Scientist: The target is ribosomal protein L7Ae/L30e/S12e/Gadd45 from the Terrabacteria group: MLKPLGIANSARKLVSGTDFVVDAIRSNKAKLVFLANDASDNTKKKVRDKASFYGVEIIEDFDTNSLSKEIGKKNIKAIAIIDQGFANMFKK

The starting binder is a nanobody, numbered sequentially along its chain: EVQLVESGGGLVQAGGSLRLSCVASGIITDDTVYAWYRQPPGNERDWVATIYKENILYADSVKGRFTVSRDNAKNTLYLQMNSLEPEDTATYYCWDNDRKIWGQGTLVTVSS

Predicted starting complex, target first:
Amino acid sequence: MLKPLGIANSARKLVSGTDFVVDAIRSNKAKLVFLANDASDNTKKKVRDKASFYGVEIIEDFDTNSLSKEIGKKNIKAIAIIDQGFANMFKK
Amino acid sequence: EVQLVESGGGLVQAGGSLRLSCVASGIITDDTVYAWYRQPPGNERDWVATIYKENILYADSVKGRFTVSRDNAKNTLYLQMNSLEPEDTATYYCWDNDRKIWGQGTLVTVSS
Repeated sequence: MLKPLGIANSARKLVSGTDFVVDAIRSNKAKLVFLANDASDNTKKKVRDKASFYGVEIIEDFDTNSLSKEIGKKNIKAIAIIDQGFANMFKK
Repeated sequence: EVQLVESGGGLVQAGGSLRLSCVASGIITDDTVYAWYRQPPGNERDWVATIYKENILYADSVKGRFTVSRDNAKNTLYLQMNSLEPEDTATYYCWDNDRKIWGQGTLVTVSS
């Protein structure tokens, strides 16, 4: 479920793009990560390894098109939510 | 055709209060994500608050002063604004995230 993703983007409470997501994980800013299920193996390994090392939850249920459309961008393989309140809206 | 209409804006002195309403012409449900945004004069639209089911989030600049509520029976979203400051001067918009619809906005002017 991706409904609040566009709002989190406009609120400047997320970062998008693989390198920015990895940086957010390393700096302990990432509260929740979306990783496109159709991302390359190299991209998946990069994000998964960092999230695992820093104990950050990953959701891989959505493809590149779904993630990208919600934030009005193209070709976004990874998104990190950097606000705990917004992160909680995606969790059940 | 679904429309959102904001009302309740006006001129108020610093420290005062206003309650804004956003009336939808369609059905409002808990499963829809709604938000308030504001656009200060000459600036970009800024996020103010979001409501989805039981979850309500506020921008840091308004937390503790503003309260969002929803009355599904009246198809209305509310923004209660207390302890208003001149920096709160803006046109306030409601946003239906599911339908991607903005209201026309209501102007709030806070004088010092």

Colleague: Every structure and outcome here is predicted, and none is measured.

Scientist: The binder's Tyr52, in CDR2, rests against target Met89. What does Tyr52Phe do?

Colleague: It is predicted to be harmless but brings no real gain, so Tyr52 stays. Phenylalanine keeps the contact with Met89 and also touches target Pro4, suggesting that the hydroxyl contributes little here.

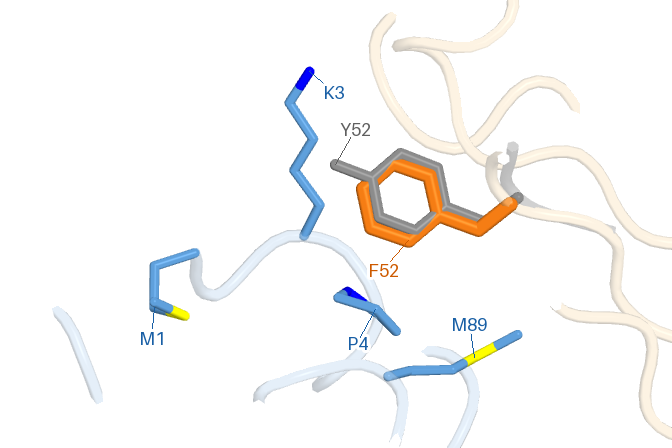
Tyr52Phe is shown with the old side chain in gray, the new one in orange, and target Met1, Lys3, Pro4 and Met89 in blue. Dashes in these pictures mark polar contacts in a single prediction; the description keeps to bonds found in a majority of the models.

Scientist: What about Asp31Asn, Leu57Arg and Asn97Arg together? In CDR1, Asp31 makes a salt bridge and a backbone hydrogen bond with target Lys3. In CDR2, Leu57 covers target Gly85, Phe86 and Met89. In CDR3, Asn97 hydrogen-bonds to the Lys3 backbone and touches target Ile7.

Colleague: That is a large predicted loss, and the starting design stays. The variant cannot be placed reliably on the target. Removing an acid and adding positive charge near a lysine may be unfavorable, but no single edit can be blamed.

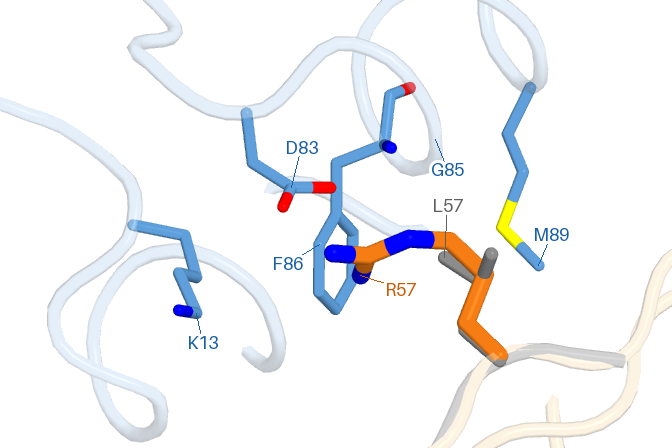
Leu57Arg is overlaid on the earlier design's pose, near target Gly85, Phe86 and Met89.

Scientist: The binder's Thr50, in CDR2, lies against target Ile7 and Met89. How does Thr50Tyr fare?

Colleague: It scores far below the starting design and is dropped. The ring keeps both contacts and reaches target Pro4, but binder Trp95 loses its packing against Ile7, as does binder Asp98 against target Lys3. The extra bulk probably displaces neighboring parts of the interface.

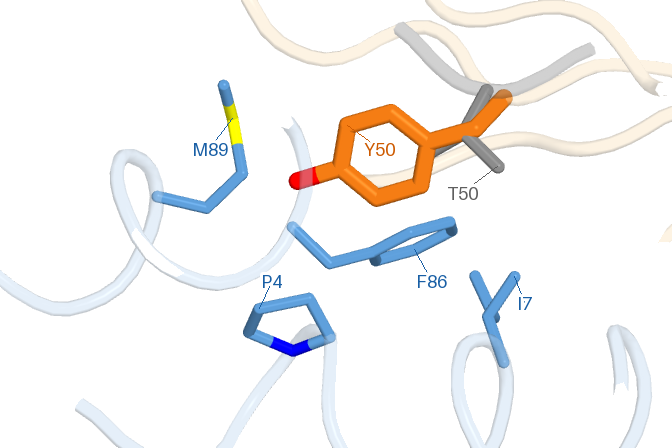
Thr50Tyr appears beside target Pro4, Ile7, Phe86 and Met89.

Scientist: Another variant combines Asp31Asn, Leu57Phe and Asp98Met. Both binder aspartates form salt bridges with target Lys3, while Leu57 sits on the target helix bearing Gly85, Phe86 and Met89. What happens?

Colleague: Predicted binding is much weaker, so none of these edits is kept. No dependable binding arrangement emerges. Losing both acidic partners of Lys3 is a plausible cause, though the larger ring at binder position 57 could contribute.

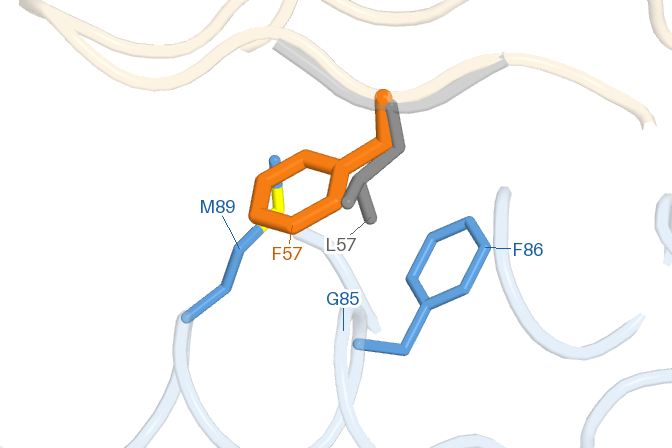
Leu57Phe is superimposed on the earlier design's pose, beside target Gly85, Phe86 and Met89.

Scientist: And Tyr52Arg, replacing the binder ring that touches target Met89?

Colleague: It gives a predicted gain and becomes the best design so far. Arginine still lies against Met89 and adds a hydrogen bond to its backbone. That reach seems to outweigh the cost of bringing a positive charge near target Lys3. Elsewhere, binder Lys100 gains a salt bridge with target Glu70, which may also help.

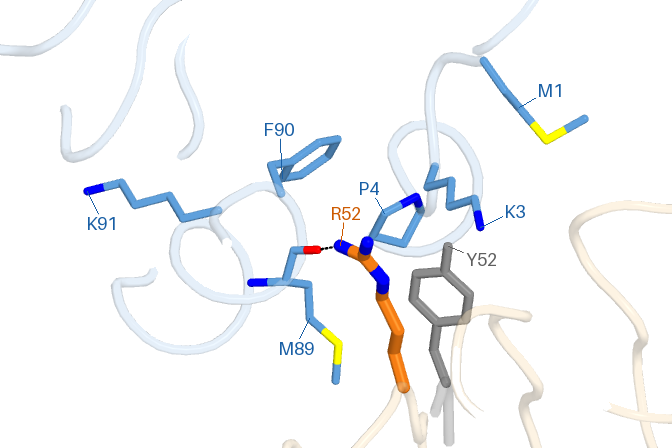
Tyr52Arg is shown among target residues including Met1, Lys3, Pro4 and Met89.

Scientist: On that design, what do Lys53Glu, Ile56Met and Asp98Tyr do? Binder Lys53 and Ile56 only graze target Lys92 and Met89, respectively, while Asp98 in CDR3 pairs with target Lys3.

Colleague: The combination is predicted to be very damaging and is discarded. Neither Glu53 nor Met56 holds a steady target contact, and Tyr98 touches target Met1 in place of Lys3. Binder Asp31 loses its salt bridge too, Val33 its packing on Lys3, and Asn55 its packing on Met89. The loosened hold on Lys3 is a likely explanation, although the edits are not separated.

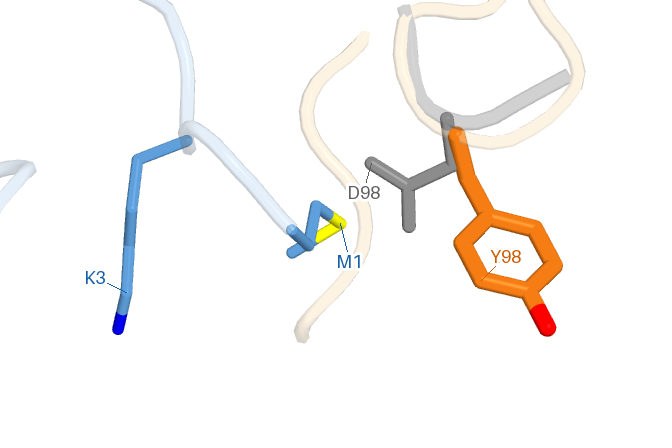
Asp98Tyr is drawn with target Met1 and Lys3.

Scientist: What about Leu57Ala, where the binder's leucine touches target Gly85, Phe86 and Met89?

Colleague: Predicted binding is stronger, so Ala57 joins Arg52 in the best design so far. Alanine touches only Gly85 and Phe86. Binder Trp47 now reaches target Lys13, Thr50 reaches target Phe86, and Arg52 hydrogen-bonds to the target's Met1 backbone. In exchange, binder Tyr37 and Trp95 let go of target Ser10 and Ile7, respectively. A smaller side chain may let the nanobody settle more comfortably against the helix.

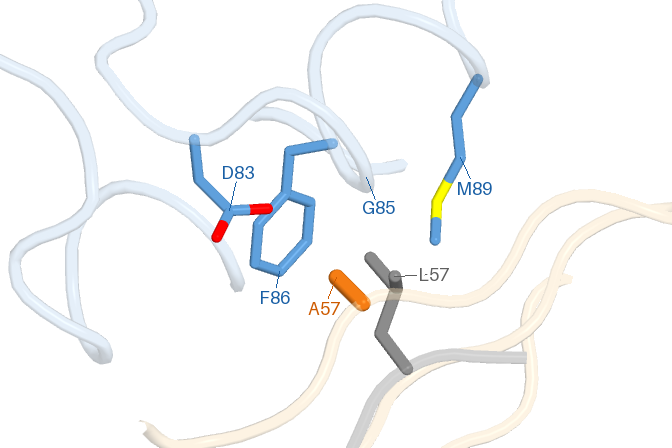
Leu57Ala appears with target Asp83, Gly85, Phe86 and Met89.

Scientist: Binder Thr50 now sits against target Phe86 and Met89. What comes of Thr50Leu?

Colleague: A large predicted loss follows, and threonine stays. Leucine adds target Ile7, and hydrogen bonds appear elsewhere. However, binder Asp31 loses its backbone hydrogen bond to target Lys3, while binder Val33 and Trp47 separate from target Pro4 and Lys13. Leucine suits the hydrophobic surroundings chemically, but its size probably shifts the binder.

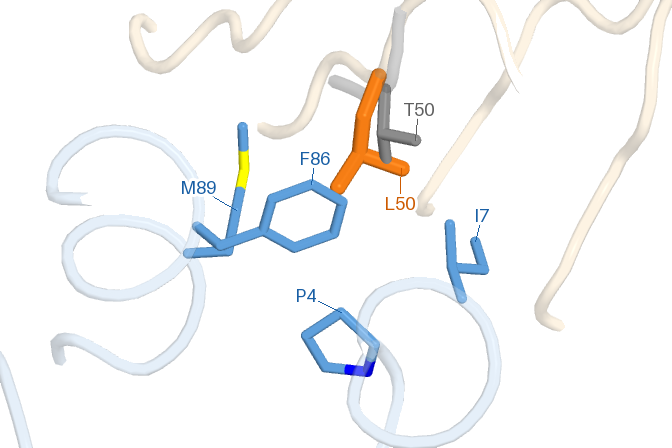
Thr50Leu is shown against target Pro4, Ile7, Phe86 and Met89.

Scientist: Binder Asn97 hydrogen-bonds to the target's Lys3 backbone and touches Ile7. How does Asn97His compare?

Colleague: It is predicted to be tolerated, scoring about level with the best design so far, which keeps Asn97. Histidine preserves both interactions, so it apparently fills the same polar role.

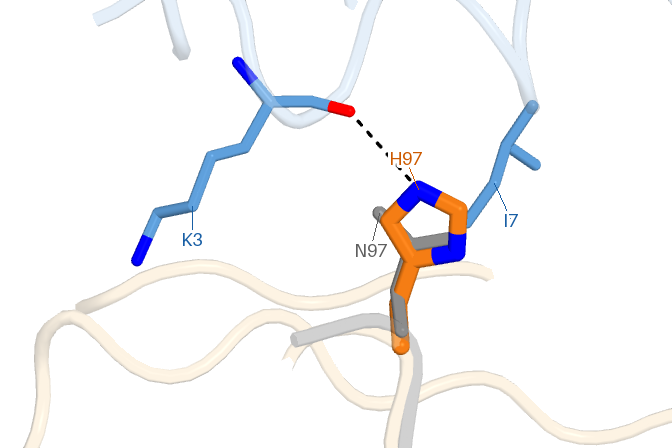
Asn97His is drawn beside target Lys3 and Ile7.

Scientist: Binder Arg52 rests on target Met89 and hydrogen-bonds to the backbones of Met1 and Met89, with its charge close to Lys3. What does Arg52Asn do?

Colleague: It is predicted to be very harmful, so arginine remains. Asparagine touches Met89 but makes neither hydrogen bond, and binder Asp31 loses its salt bridge with Lys3. The side chain is probably too short to span this site, and relieving the charge repulsion does not appear to compensate.

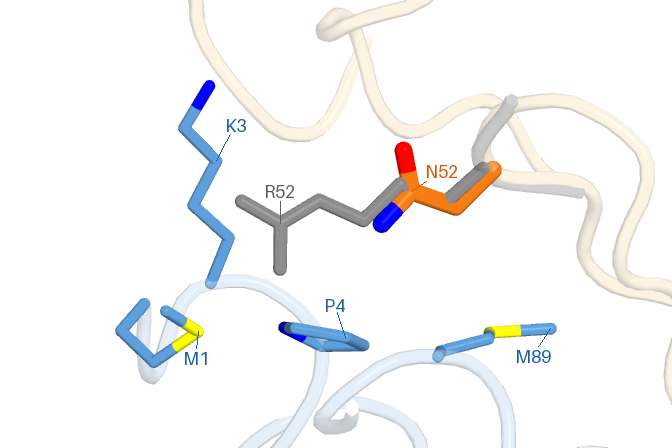
Arg52Asn appears with target Met1, Lys3, Pro4 and Met89.

Scientist: And Arg52Ile, replacing that same link between target Met1 and Met89?

Colleague: It scores below the best design so far and is not kept. Isoleucine lies against Met89, but its side chain cannot hydrogen-bond. Binder Asp31 again loses its salt bridge, and binder Asn55 loses a hydrogen bond to the target's Asn88 backbone. A compact hydrophobic group seems a poor substitute for a longer reach.

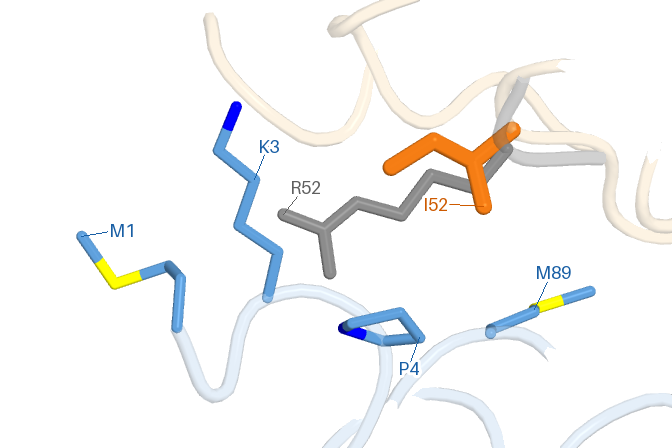
Arg52Ile is shown near target Met1, Lys3, Pro4 and Met89.

Scientist: Suppose Asp31Pro, Thr50Lys and Arg52Gln come together. The binder's Asp31 holds target Lys3, Thr50 touches target Phe86 and Met89, and Arg52 links target Met1 and Met89.

Colleague: Predicted binding is far weaker, and the variant is set aside. Its placement is too uncertain to describe contacts. Proline removes an acid and constrains the backbone, lysine brings charge to a hydrophobic patch, and glutamine shortens position 52. Any of these could matter.

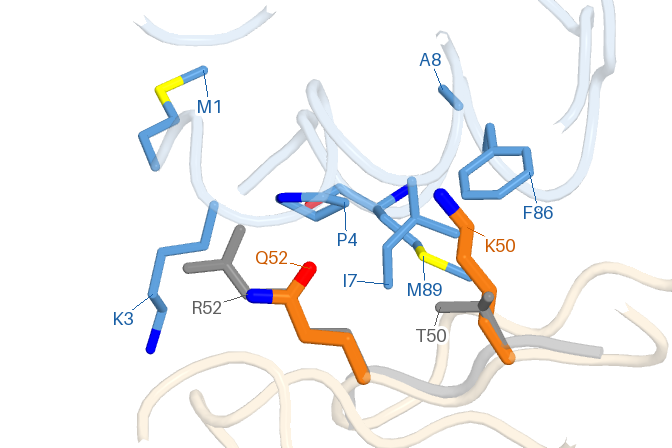
Arg52Gln and Thr50Lys are overlaid on the earlier design's pose, near target Lys3, Ile7, Phe86 and Met89.

Scientist: What about Ile51Met, Asn55Asp and Tyr58Gln, all in CDR2? Ile51 just brushes target Met89, and Tyr58 brushes target Lys13 and Asp83. Asn55 lies against target Asn88 and Met89, hydrogen-bonding to the Asn88 backbone.

Colleague: Together they score far below the best design so far, which stands. Met51 and Gln58 remain marginal contacts. Asp55 keeps its packing but loses the hydrogen bond, and binder Arg52 loses its bond to target Met1. Aspartate lacks asparagine's hydrogen-bond donor, which may explain part of this combined result.

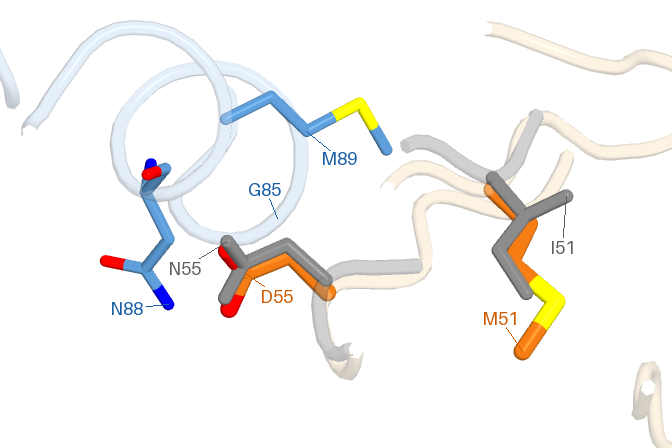
Asn55Asp and Ile51Met are drawn with target Gly85, Asn88 and Met89.

Scientist: How does Asn97Phe fare, given the asparagine's hydrogen bond to the target's Lys3 backbone and its contact with Ile7?

Colleague: It is predicted to be highly damaging, so Asn97 stays. The ring touches target Lys3, Pro4 and Ile7 but makes no hydrogen bond, and binder Arg52 switches a backbone bond from target Met1 to Lys3. Since histidine is tolerated, the missing polar group is a likelier cause than simply having a ring, though size may contribute.

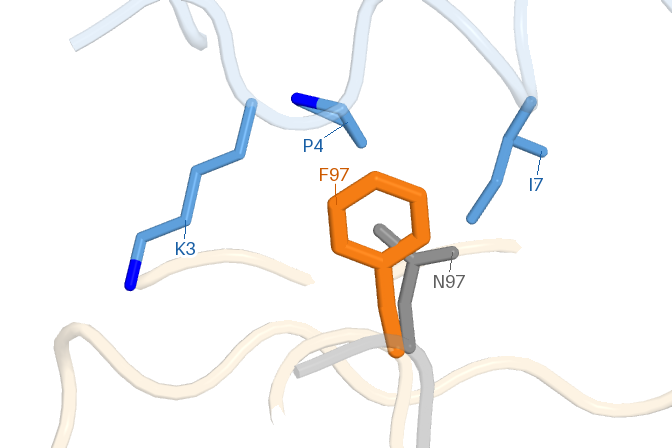
Asn97Phe appears beside target Lys3, Pro4 and Ile7.

Scientist: Binder Asp98 lies against target Lys3 and forms a salt bridge with it. What does Asp98Gln do?

Colleague: The result is a predicted loss, and aspartate is retained. Glutamine hydrogen-bonds to Lys3 without pairing charges. The binder also loses Asp31's backbone hydrogen bond, Val33's contact with Lys3 and Arg52's bond to target Met1. This single edit suggests that the negative charge itself matters.

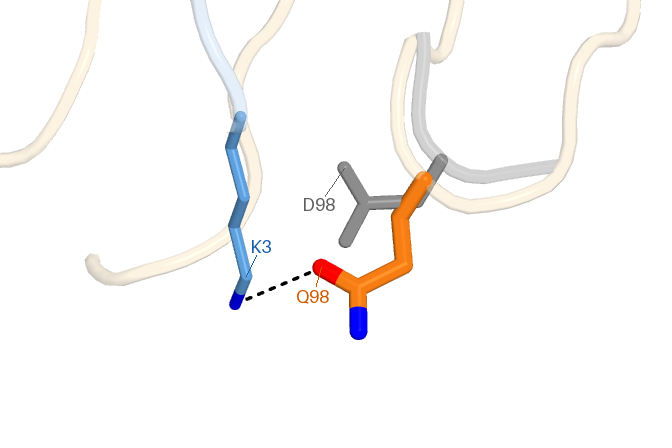
Asp98Gln is shown with target Lys3.

Scientist: And Thr50Met, where the binder's threonine meets target Phe86 and Met89?

Colleague: Predicted binding is much weaker, so Thr50 remains. Methionine adds target Pro4 and Ile7, but binder Val33 loses target Lys3 and Pro4, and binder Asp31 loses its backbone hydrogen bond. As with tyrosine and leucine, extra bulk seems to gain local contacts at the expense of those around Lys3.

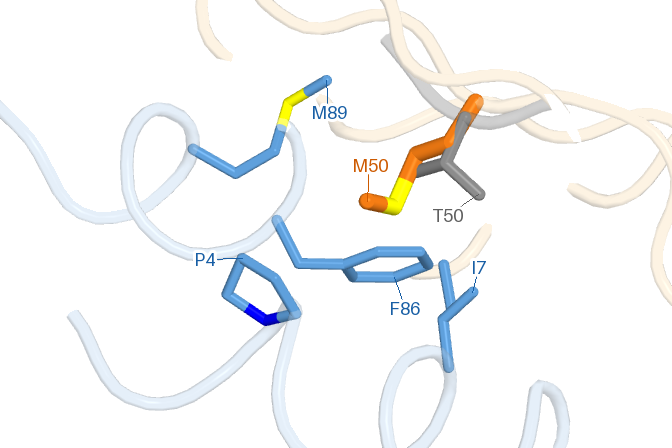
Thr50Met is drawn among target Pro4, Ile7, Phe86 and Met89.

Scientist: What about Arg52Tyr, Glu54Gly and Arg99Asn? Binder Arg52 bonds to the target's Met1 and Met89 backbones, close to Lys3. Neither Glu54 in CDR2 nor Arg99 in CDR3 touches the target consistently.

Colleague: The combination is predicted to be advantageous, and all three edits are kept. Tyr52 lies against target Lys3, Pro4 and Met89, while Gly54 and Asn99 make no lasting contact. Tyrosine may span the site without arginine's charge repulsion. Yet arginine scores above tyrosine in the starting design, so Ala57 or the two accompanying edits may make the difference. The contacts do not settle this.

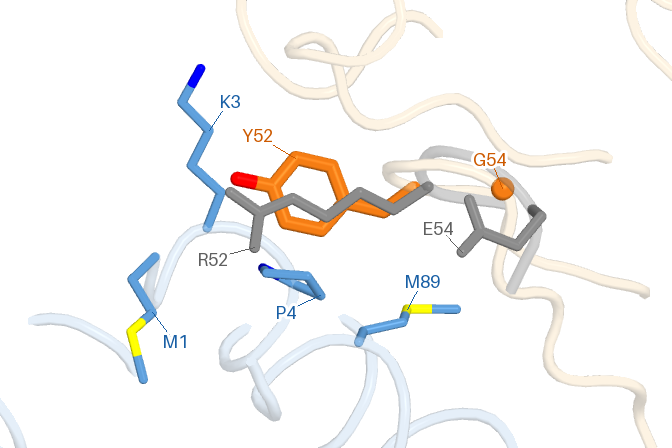
Arg52Tyr and Glu54Gly are shown with target Met1, Lys3, Pro4 and Met89.

Scientist: Which design is best overall?

Colleague: That variant, which scores far above the start and has a confidently predicted interface. With position 52 back to tyrosine, its net edits are Glu54Gly, Leu57Ala and Arg99Asn: EVQLVESGGGLVQAGGSLRLSCVASGIITDDTVYAWYRQPPGNERDWVATIYKGNIAYADSVKGRFTVSRDNAKNTLYLQMNSLEPEDTATYYCWDNDNKIWGQGTLVTVSS

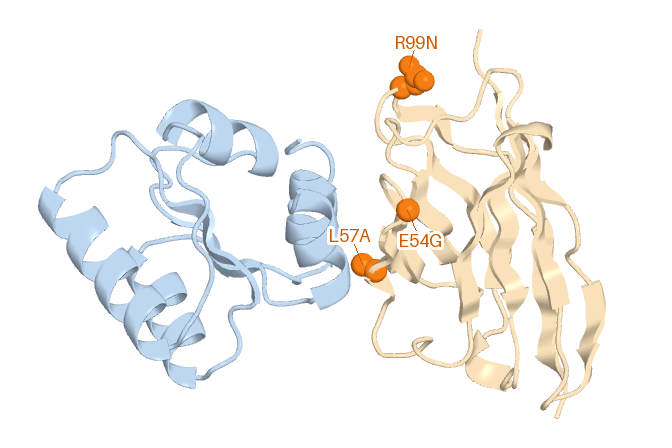
The whole final complex shows the target in pale blue and the binder in pale orange, with side chains that differ from the start as orange spheres.

Scientist: So what does this target want from a binder?

Colleague: The predictions favor surrounding target Lys3 with acids at binder positions 31 and 98, plus asparagine or histidine at 97 to hydrogen-bond to its backbone. Against the target helix bearing Gly85, Phe86 and Met89, they favor small binder residues, Thr50 and Ala57, with Asn55 alongside. Position 52 suits a side chain with reach, arginine or an aromatic ring depending on the surrounding sequence. In the final model, framework Trp47 covers target Ile7, Ala11, Lys13 and Phe86, while binder Asp60 and Lys63 form salt bridges with target Lys13 and Asp83, though no edit tests these three.

The predictions disfavor enlarging binder position 50, putting asparagine or isoleucine at 52, removing the hydrogen bond at 97 or neutralizing 98. Added hydrophobic contact is not expected to pay when it loosens the hold on target Lys3.